The antibody Fv in this study covered a mostly helical surface on the elongation factor SelB fourth winged-helix domain-containing protein of a Solirubrobacterales bacterium. Charged and hydrophobic side chains lay side by side there, bordered by short loops.

Target sequence: MRVDEGIVFAAESYRDMVERVVAHLKERETVTLAQVRDILGTSRRYAQALLEHMDQQRITRRVGDERVLRRR

Starting Fv: VH: QVQLQESGGGLVQPRGSLKLSCAASGFTLSSAPMNWVRQAPGKGLEWVARIFDSDIIEATYYADSVRDRFTISRDDSQSMLYLQMNNLKTEDTGIYYCVREYFFPQKDYWGQGTTLTVSS VL: DIQLTQSPSSLAVSAGEKVTMNCKSSQNLLFTPNGKAYLAWYRQKPGQSPKLLIYWESTRASGVPDRFTGSGSGTDFTLTISSVQAEDLAVYYCKQDSPPSTFGGGTKLEIK

This is the structural model for those sequences.
């Protein structure tokens, strides 16, 4: 799965990452970039790219320094 | 405190049907990926099915060995996870565990299991 | 599906000895964003449900003693118990976490 110009994830890795972030958001309502780094065990660059991609896909939206689920 | 309690196991003839239940408490069931994992007598663990509704990605997955025979579902208002098992085979005999995934920090929550025996 | 092959199928050691057991995956399990494999180790003591020991190849789950160490290289993984204790009598399973998840066949550890 392509999430941004320099970052490509395998389809199953993308699914797992999104599910982990969504599970956190369903339980805790918000997530910070630092929490996503910890949830995924990844770098700031990858965590930021994933969150920006999830915003673009209208899964999440930014609220200050946090993200929330975007309900349709 | 998270607790998972399976029930509904028993003795069934081949080609029979049975529905397993898992009562969940201590968390909102819809917020977590939930699984069934089984273990045949004296054998290893086998993942069976998974459910998690993200609205973005397919909510249910099944092992090839049970596809089209088993259906995972849940009732969020009763906080119950289910496994409907149809056309049962002797190979389906085992202990069935209900498993909750949790990611921060990563750990799983397992029930105690319920035993299904498929025998003629 | 991804196949996991564990070896040996069983072993017996004396308390205090070091134990090494292996898990081999049919596919590379590397999760590129964190540089670790999507591989977990579980312990199942007699009559109990499995318990997570290691995830992401080498990260110990909460409450797991330091004597348990995971390592590996994308397809070949090792669980090491540095000084085996009596309570370590169990079957140990590796599991890969990419859907659909699969388990290895297990390694039974006995204490002489």
């Amino acid at each position: 799965m392509r999430v941004d110009e320099g970052i490509v994830f395998a389809a199953e890795s993308y699914r797992d990452m999104v599910e982990r972030v969504v599970a956190h958001l369903k339980e805790r309502e918000t997530v910070t970039l630092a929490q996503v780094r910890d949830i995924l065990g990844t770098s700031r660059r990858y965590a930021q790219a994933l969150l920006e991609h999830m915003d673009q896909q209208r899964i999440t939206r930014r609220v200050g320094d946090e993200r929330v689920l975007r309900r349709r | 405190q998270v607790q998972l309690q399976e029930s509904g196991g028993g003795l069934v003839q081949p080609r029979g049907s049975l529905k397993l239940s898992c009562a969940a408490s201590g968390f909102t069931l819809s917020s977590a990926p939930m699984n069934w994992v089984r273990q045949a007598p004296g054998k290893g663990l086998e993942w069976v099915a998974r459910i998690f509704d993200s609205d973005i990605i397919e909510a249910t997955y099944y092992a090839d060995s049970v596809r089209d025979r088993f259906t995972i579902s849940r009732d969020d208002s009763q906080s119950m996870l289910y496994l409907q098992m149809n056309n049962l085979k002797t190979e389906d005999t085992g202990i069935y565990y209900c498993v909750r995934e949790y990611f921060f920090p990563q750990k799983d929550y397992w029930g105690q299991g319920t035993t299904l025996t498929v025998s003629s | 599906d991804i196949q996991l092959t564990q070896s040996p199928s069983s072993l017996a050691v004396s308390a205090g000895e070091k134990v090494t057991m292996n898990c081999k995956s049919s596919q590379n399990l590397l999760f590129t964003p964190n540089g670790k494999a999507y591989l977990a180790w579980y312990r199942q003591k007699p009559g109990q449900s499995p318990k997570l020991l290691i995830y992401w190849e080498s990260t110990r789950a909460s409450g797991v003693p330091d004597r348990f160490t995971g390592s590996g290289s994308g397809t070949d993984f090792t669980l090491t118990i540095s000084s085996v204790q009596a309570e370590d009598l169990a079957v140990y399973y590796c599991k890969q976490d990419s859907p659909p998840s699969t388990f290895g066949g297990g390694t039974k550890l006995e204490i002489k």

All structures were computed, and each outcome reflects a model's assessment of the predicted interface, with nothing measured. Numbering runs sequentially along each chain and follows no antibody scheme. Binder residues carry a VH or VL prefix, and all others belong to the target. Each mutant was built from and compared with the incumbent, the best design up to that point.

## Mutant 1: VL position 33

VL P33T, in CDR-L1, made the Fv less likely to bind, by the model, and was dropped. The proline had rested against target F9 and Y46 and formed a backbone hydrogen bond with T42. The threonine mutant could not be placed reliably, so its contacts were unknown. Proline's ring may have supplied both a compact nonpolar surface and a restraint on the loop.

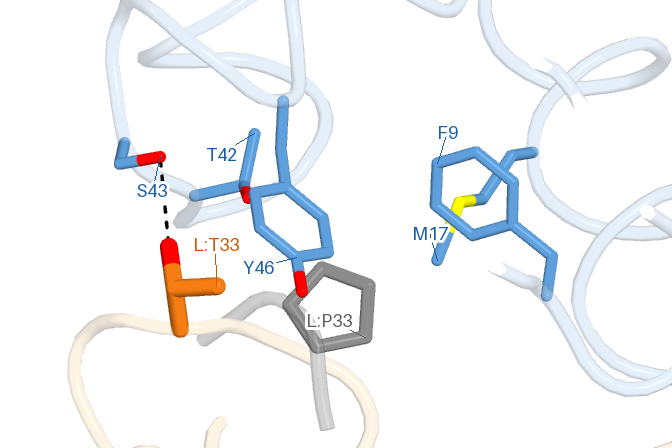
VL P33T beside target F9, T42 and Y46, with the old side chain in gray, the new one in orange and target residues in blue. These views use one predicted model apiece and draw its polar contacts as dashes; the discussion ignores those that don't recur across predictions.

## Mutant 2: CDR-H1, H2 and L1

With VH P33F, VH F52M, VH I56Y and VL Y38F together, predicted binding became far less likely, and the starting design stayed. VH F52 had covered target E19, V22, A23 and K26, while VH I56 touched I59 and VH P33 grazed A23. VL Y38 had hydrogen-bonded to D16, which a phenylalanine side chain cannot do. No dependable pose emerged, and the loss could not be assigned to any one mutation.

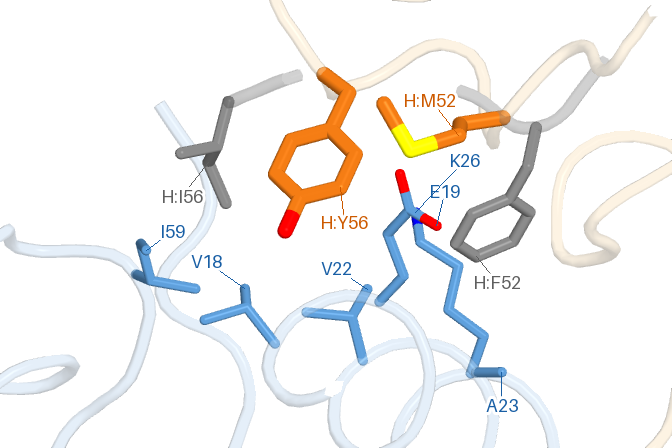
VH F52M and VH I56Y with target E19, V22, A23, K26 and I59.

## Mutant 3: CDR-H3 and L1

VH R100P, VH F103Y, VL F31L and VL T32F gave a mutant that the model found much less likely to bind, and none was kept. VH R100 had formed a salt bridge with target E27, and VH F103 had lain against R20 and A23. VL F31 had contacted S13 and M17, with VL T32 just reaching Y46. Proline removed a charge and the other mutations reshaped packing surfaces, but the uncertain pose left the cause open.

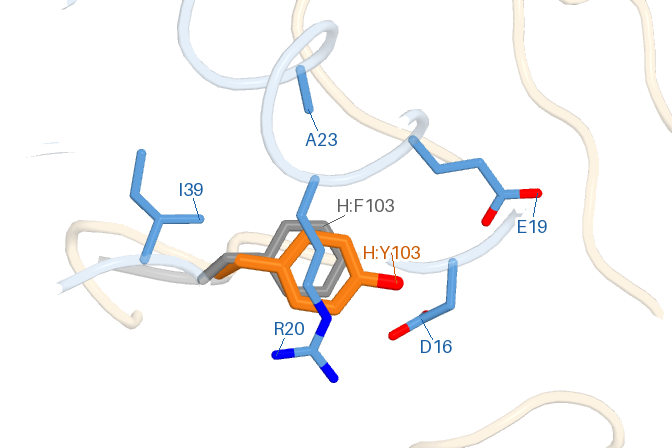
VH F103Y near target E19, R20, A23 and I39.

## Mutant 4: VL position 98

VL S98R, in CDR-L3, raised the modelled likelihood of binding and was carried forward. Serine had made no consistent contact, whereas arginine packed against target E12 and formed a salt bridge with it. The long, positive side chain probably helped by reaching an acid that serine could not. Elsewhere, VL W56 gained contact with R20, and VH F104 lost contact with D38.

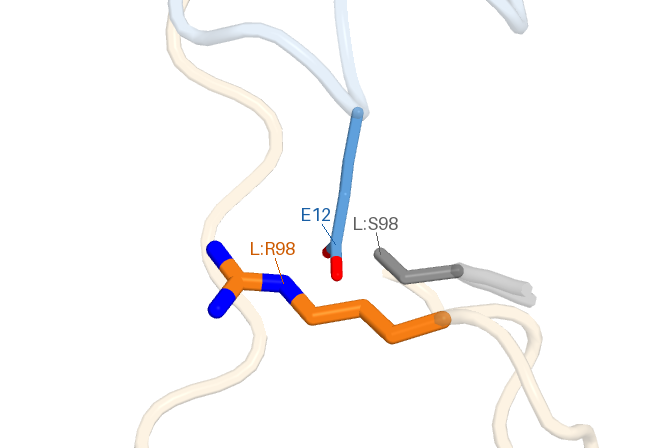
VL S98R and target E12.

## Mutant 5: CDR-H2, H3 and L1

The combination of VH I56P, VH E58S, VH F104P and VL Y38L was far less likely to bind, by the model, and was discarded. In the incumbent, VH I56 touched target Y14, V18 and I59, VH F104 met H24 and I39, and VH E58 had no regular partner. Leucine could not reproduce the hydrogen bond from VL Y38 to D16, and the prolines might have altered their loops. Without a trustworthy structure, these possibilities could not be separated.

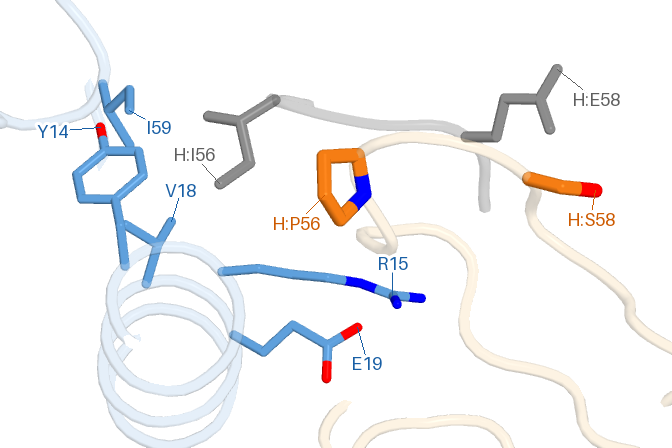
VH I56P and VH E58S alongside target Y14, R15, V18 and I59.

## Mutant 6: VH position 33

VH P33W, in CDR-H1, sharply lowered the predicted chance of binding, so the incumbent stood. Proline had only brushed target A23, and the model found no convincing placement for the mutant. Light contact need not mean spare room: tryptophan may have crowded the helix, or the loop may have depended on proline for its shape.

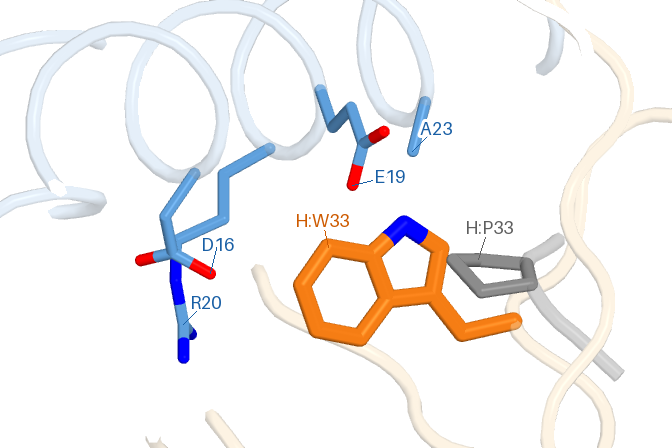
VH P33W with target D16, E19, R20 and A23.

## Mutant 7: VL position 38

After VL Y38P, in CDR-L1, the Fv was much less likely to bind according to the model, and the mutation was rejected. Tyrosine had both packed against target D16 and hydrogen-bonded to it, while proline merely skimmed R20. Losing a donor to the carboxylate plausibly hurt, perhaps along with backbone strain. A new contact between VH Y102 and E27 did not compensate.

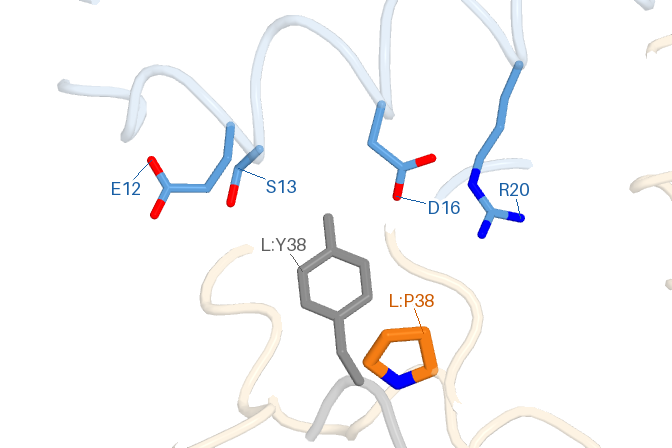
VL Y38P near target E12, S13, D16 and R20.

## Mutant 8: VH position 52

VH F52Y, in CDR-H2, left binding far less likely in the prediction and was not retained. Phenylalanine had spanned target E19, V22, A23 and K26, but tyrosine kept only E19, and VH S31 also lost its contact with E27. Valine, alanine and the aliphatic stems of charged residues can form a nonpolar patch on a helix. The added hydroxyl probably fitted poorly there, although the substitution looked conservative.

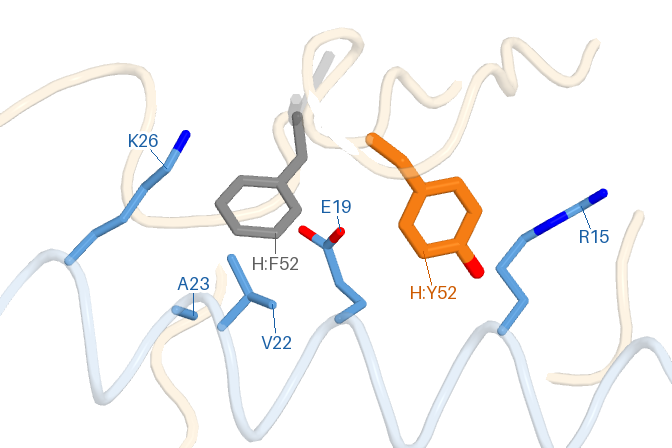
VH F52Y beside target E19, V22, A23 and K26.

## Mutant 9: VH position 102

VH Y102H, in CDR-H3, was less likely to bind, by the model, and the incumbent remained. Tyrosine had hydrogen-bonded to target R28, whereas histidine made only glancing contact with R20. Neighbouring interactions went too: the VH R100 salt bridge to E27, VH F104 packing against H24, and the VH Q106 hydrogen bond to R20. This suggested a disturbance across the loop, which may have mattered more than the bond to R28.

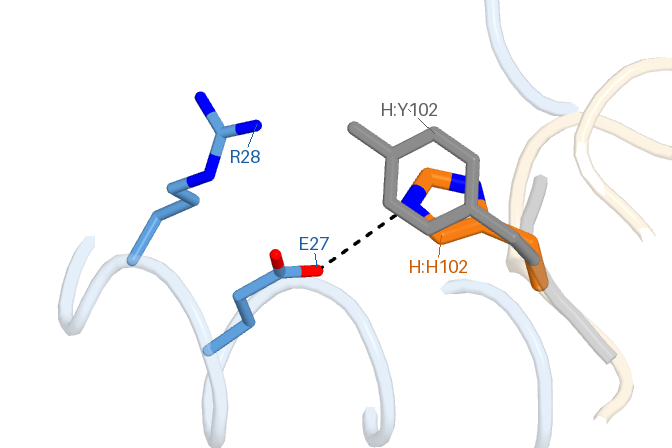
VH Y102H with target E27 and R28.

## Mutant 10: VL position 99

With VL P99L, in CDR-L3, the model judged binding more likely, and this mutant became the incumbent. Proline had scarcely reached target E12 and R15. Leucine packed against R15 and made a backbone hydrogen bond to E12, possibly because replacing proline freed an amide NH and relaxed the loop. VH I57 also gained contact with V18, although VH R74 came close to the similarly charged K26.

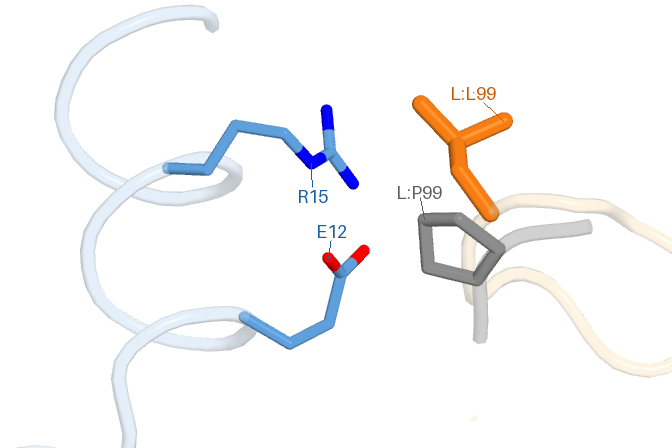
VL P99L next to target E12 and R15.

## Mutant 11: CDR-H2, L1 and L3

Together, VH D55W, VH I56P, VL Y38Q and VL S101Y made the Fv more likely to bind, by the model, and all were carried forward. VH W55 gave up aspartate's salt bridge to target R72 and packed against both R72 and I59, as a broad aromatic ring can. VH P56 still touched I59, VL Q38 preserved hydrogen bonding to D16, and VL Y101, like the serine before it, had no consistent contact.

VH I57 added packing against Y14 and E19, and VH F103 against E19. Meanwhile, VH R100 lost its salt bridge to E27, VH Y102 its bond to R28, and VL P33 its contact with F9. Broader packing may have outweighed these losses, but no mutation could be credited alone. VH I56P had also appeared in mutant 5, showing that a rejected combination can contain a usable substitution.

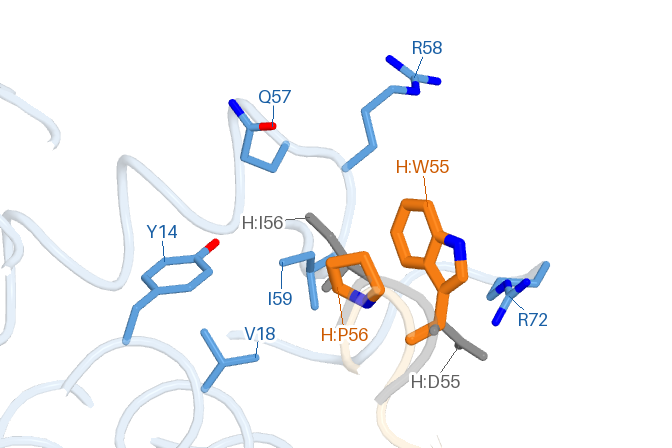
VH D55W and VH I56P with target Y14, V18, I59 and R72.

## Mutant 12: CDR-H1, H3 and L3

VH S31V, VH Y102S, VH F104I and VL D97S left the predicted likelihood of binding about the same, so the incumbent was kept. VH V31 still met target K26 and E27, and VL S97 retained the backbone hydrogen bond to R15. VH I104 held I39 but not D38, while VH S102 gave up only faint contacts with E27 and R28.

The VH R100 salt bridge to E27 returned, and VH Y61 touched R15. Against that, VH F52 lost V22, and VH F103 lost both E19 and its backbone bond to R20. The gains and losses may have roughly cancelled.

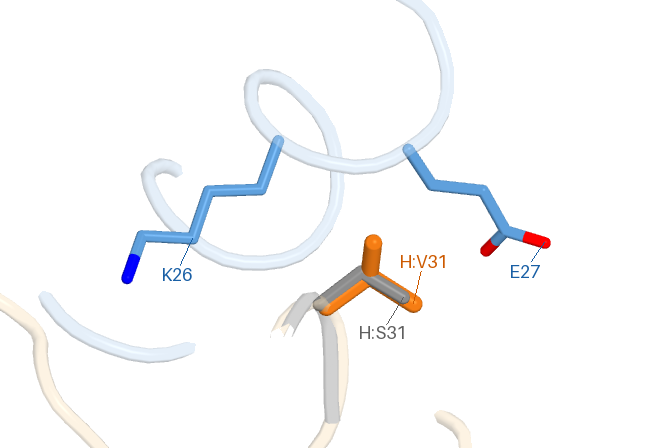
VH S31V beside target K26 and E27.

## Mutant 13: CDR-H2 and H3

A mutant carrying VH F52H, VH W55L, VH P56Y and VH Y102H was far less likely to bind in the model's estimate and was set aside. It replaced the phenylalanine over target V22 and A23, both residues covering I59, and a tyrosine at the fringe of E27 and R28. No reliable pose was found. A polar ring at VH 52 was a reasonable suspect given mutant 8, though its effect was not isolated.

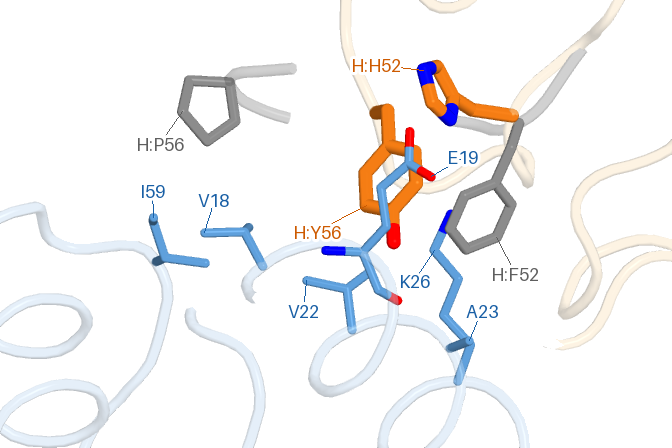
VH F52H and VH P56Y, laid onto the earlier design's pose, with target E19, V22, A23, K26 and I59.

## Mutant 14: VL position 33

VL P33N greatly reduced the computed likelihood of binding and was not adopted. The incumbent's proline nestled against target M17, T42 and Y46, with a backbone hydrogen bond to T42. The asparagine mutant's placement was too uncertain to interpret. As with threonine, a polar and less constrained residue seemed a poor substitute for the ring.

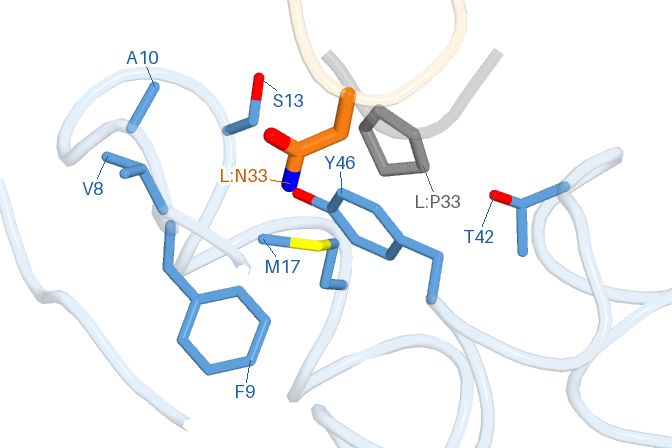
VL P33N, superimposed on the earlier design's pose, near target F9, M17, T42 and Y46.

## Mutant 15: CDR-H1, H2 and L3

Introducing VH S30R, VH P56N, VH I57M and VL L99Q made binding much less likely, by the model, and the incumbent held. VH I57 had contacted target Y14, R15, V18 and E19, VH P56 had met I59, and VL L99 had leaned on R15. VH S30 had lain just within reach of K26. Repulsion from that lysine or weaker nonpolar packing could have contributed, but no credible pose was available to decide.

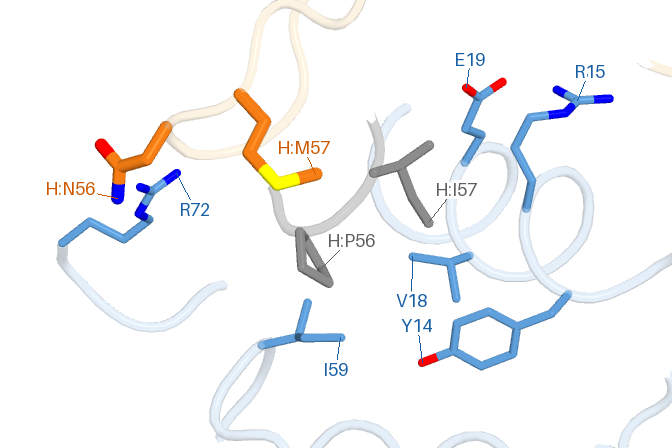
VH I57M and VH P56N, overlaid on the earlier design's pose, with target Y14, R15, V18, E19 and I59.

## The resulting design

Mutant 11 was the best overall, with a confidently predicted interface, and the model found it far more likely to bind than the starting Fv. It carried VH D55W, VH I56P, VL Y38Q, VL S98R, VL P99L and VL S101Y.

Final sequence: VH: QVQLQESGGGLVQPRGSLKLSCAASGFTLSSAPMNWVRQAPGKGLEWVARIFDSWPIEATYYADSVRDRFTISRDDSQSMLYLQMNNLKTEDTGIYYCVREYFFPQKDYWGQGTTLTVSS VL: DIQLTQSPSSLAVSAGEKVTMNCKSSQNLLFTPNGKAQLAWYRQKPGQSPKLLIYWESTRASGVPDRFTGSGSGTDFTLTISSVQAEDLAVYYCKQDRLPYTFGGGTKLEIK

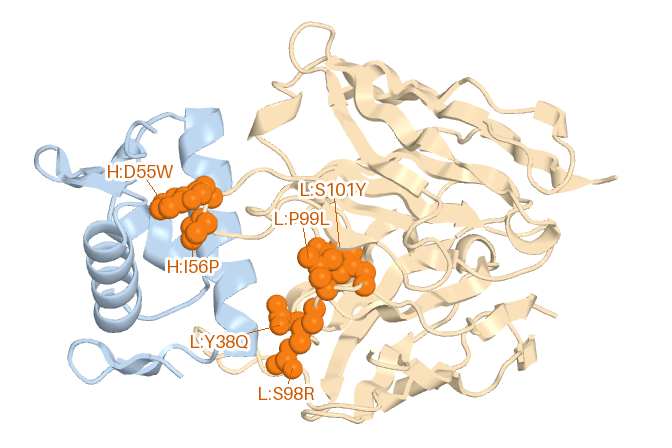
The final complex, with the target in pale blue, the binder in pale orange and side chains that differ from the start as orange spheres.

The predictions favored phenylalanine at VH 52, over target V22 and A23, and proline at VL 33, against M17, T42 and Y46. In CDR-L3, single mutations supported a long, positive side chain at VL 98 for E12 and leucine at VL 99 against R15. VL 38 appeared to need a hydrogen-bond donor for D16, a role filled by tyrosine or glutamine. Nonpolar packing from VH W55, VH P56 and VH I57 across Y14, V18, I59 and R72, and from VH F103 on R20 and A23, also belonged to the favored interface, though these positions were varied only in combinations.

The predictions disfavored a hydroxyl on the VH 52 ring, polar replacements at VL 33, tryptophan at VH 33, proline at VL 38 and histidine at VH 102. Polar bonds to target E27 and R28 seemed more negotiable, since the best design did without them while keeping close packing along the helix and partners for E12 and D16.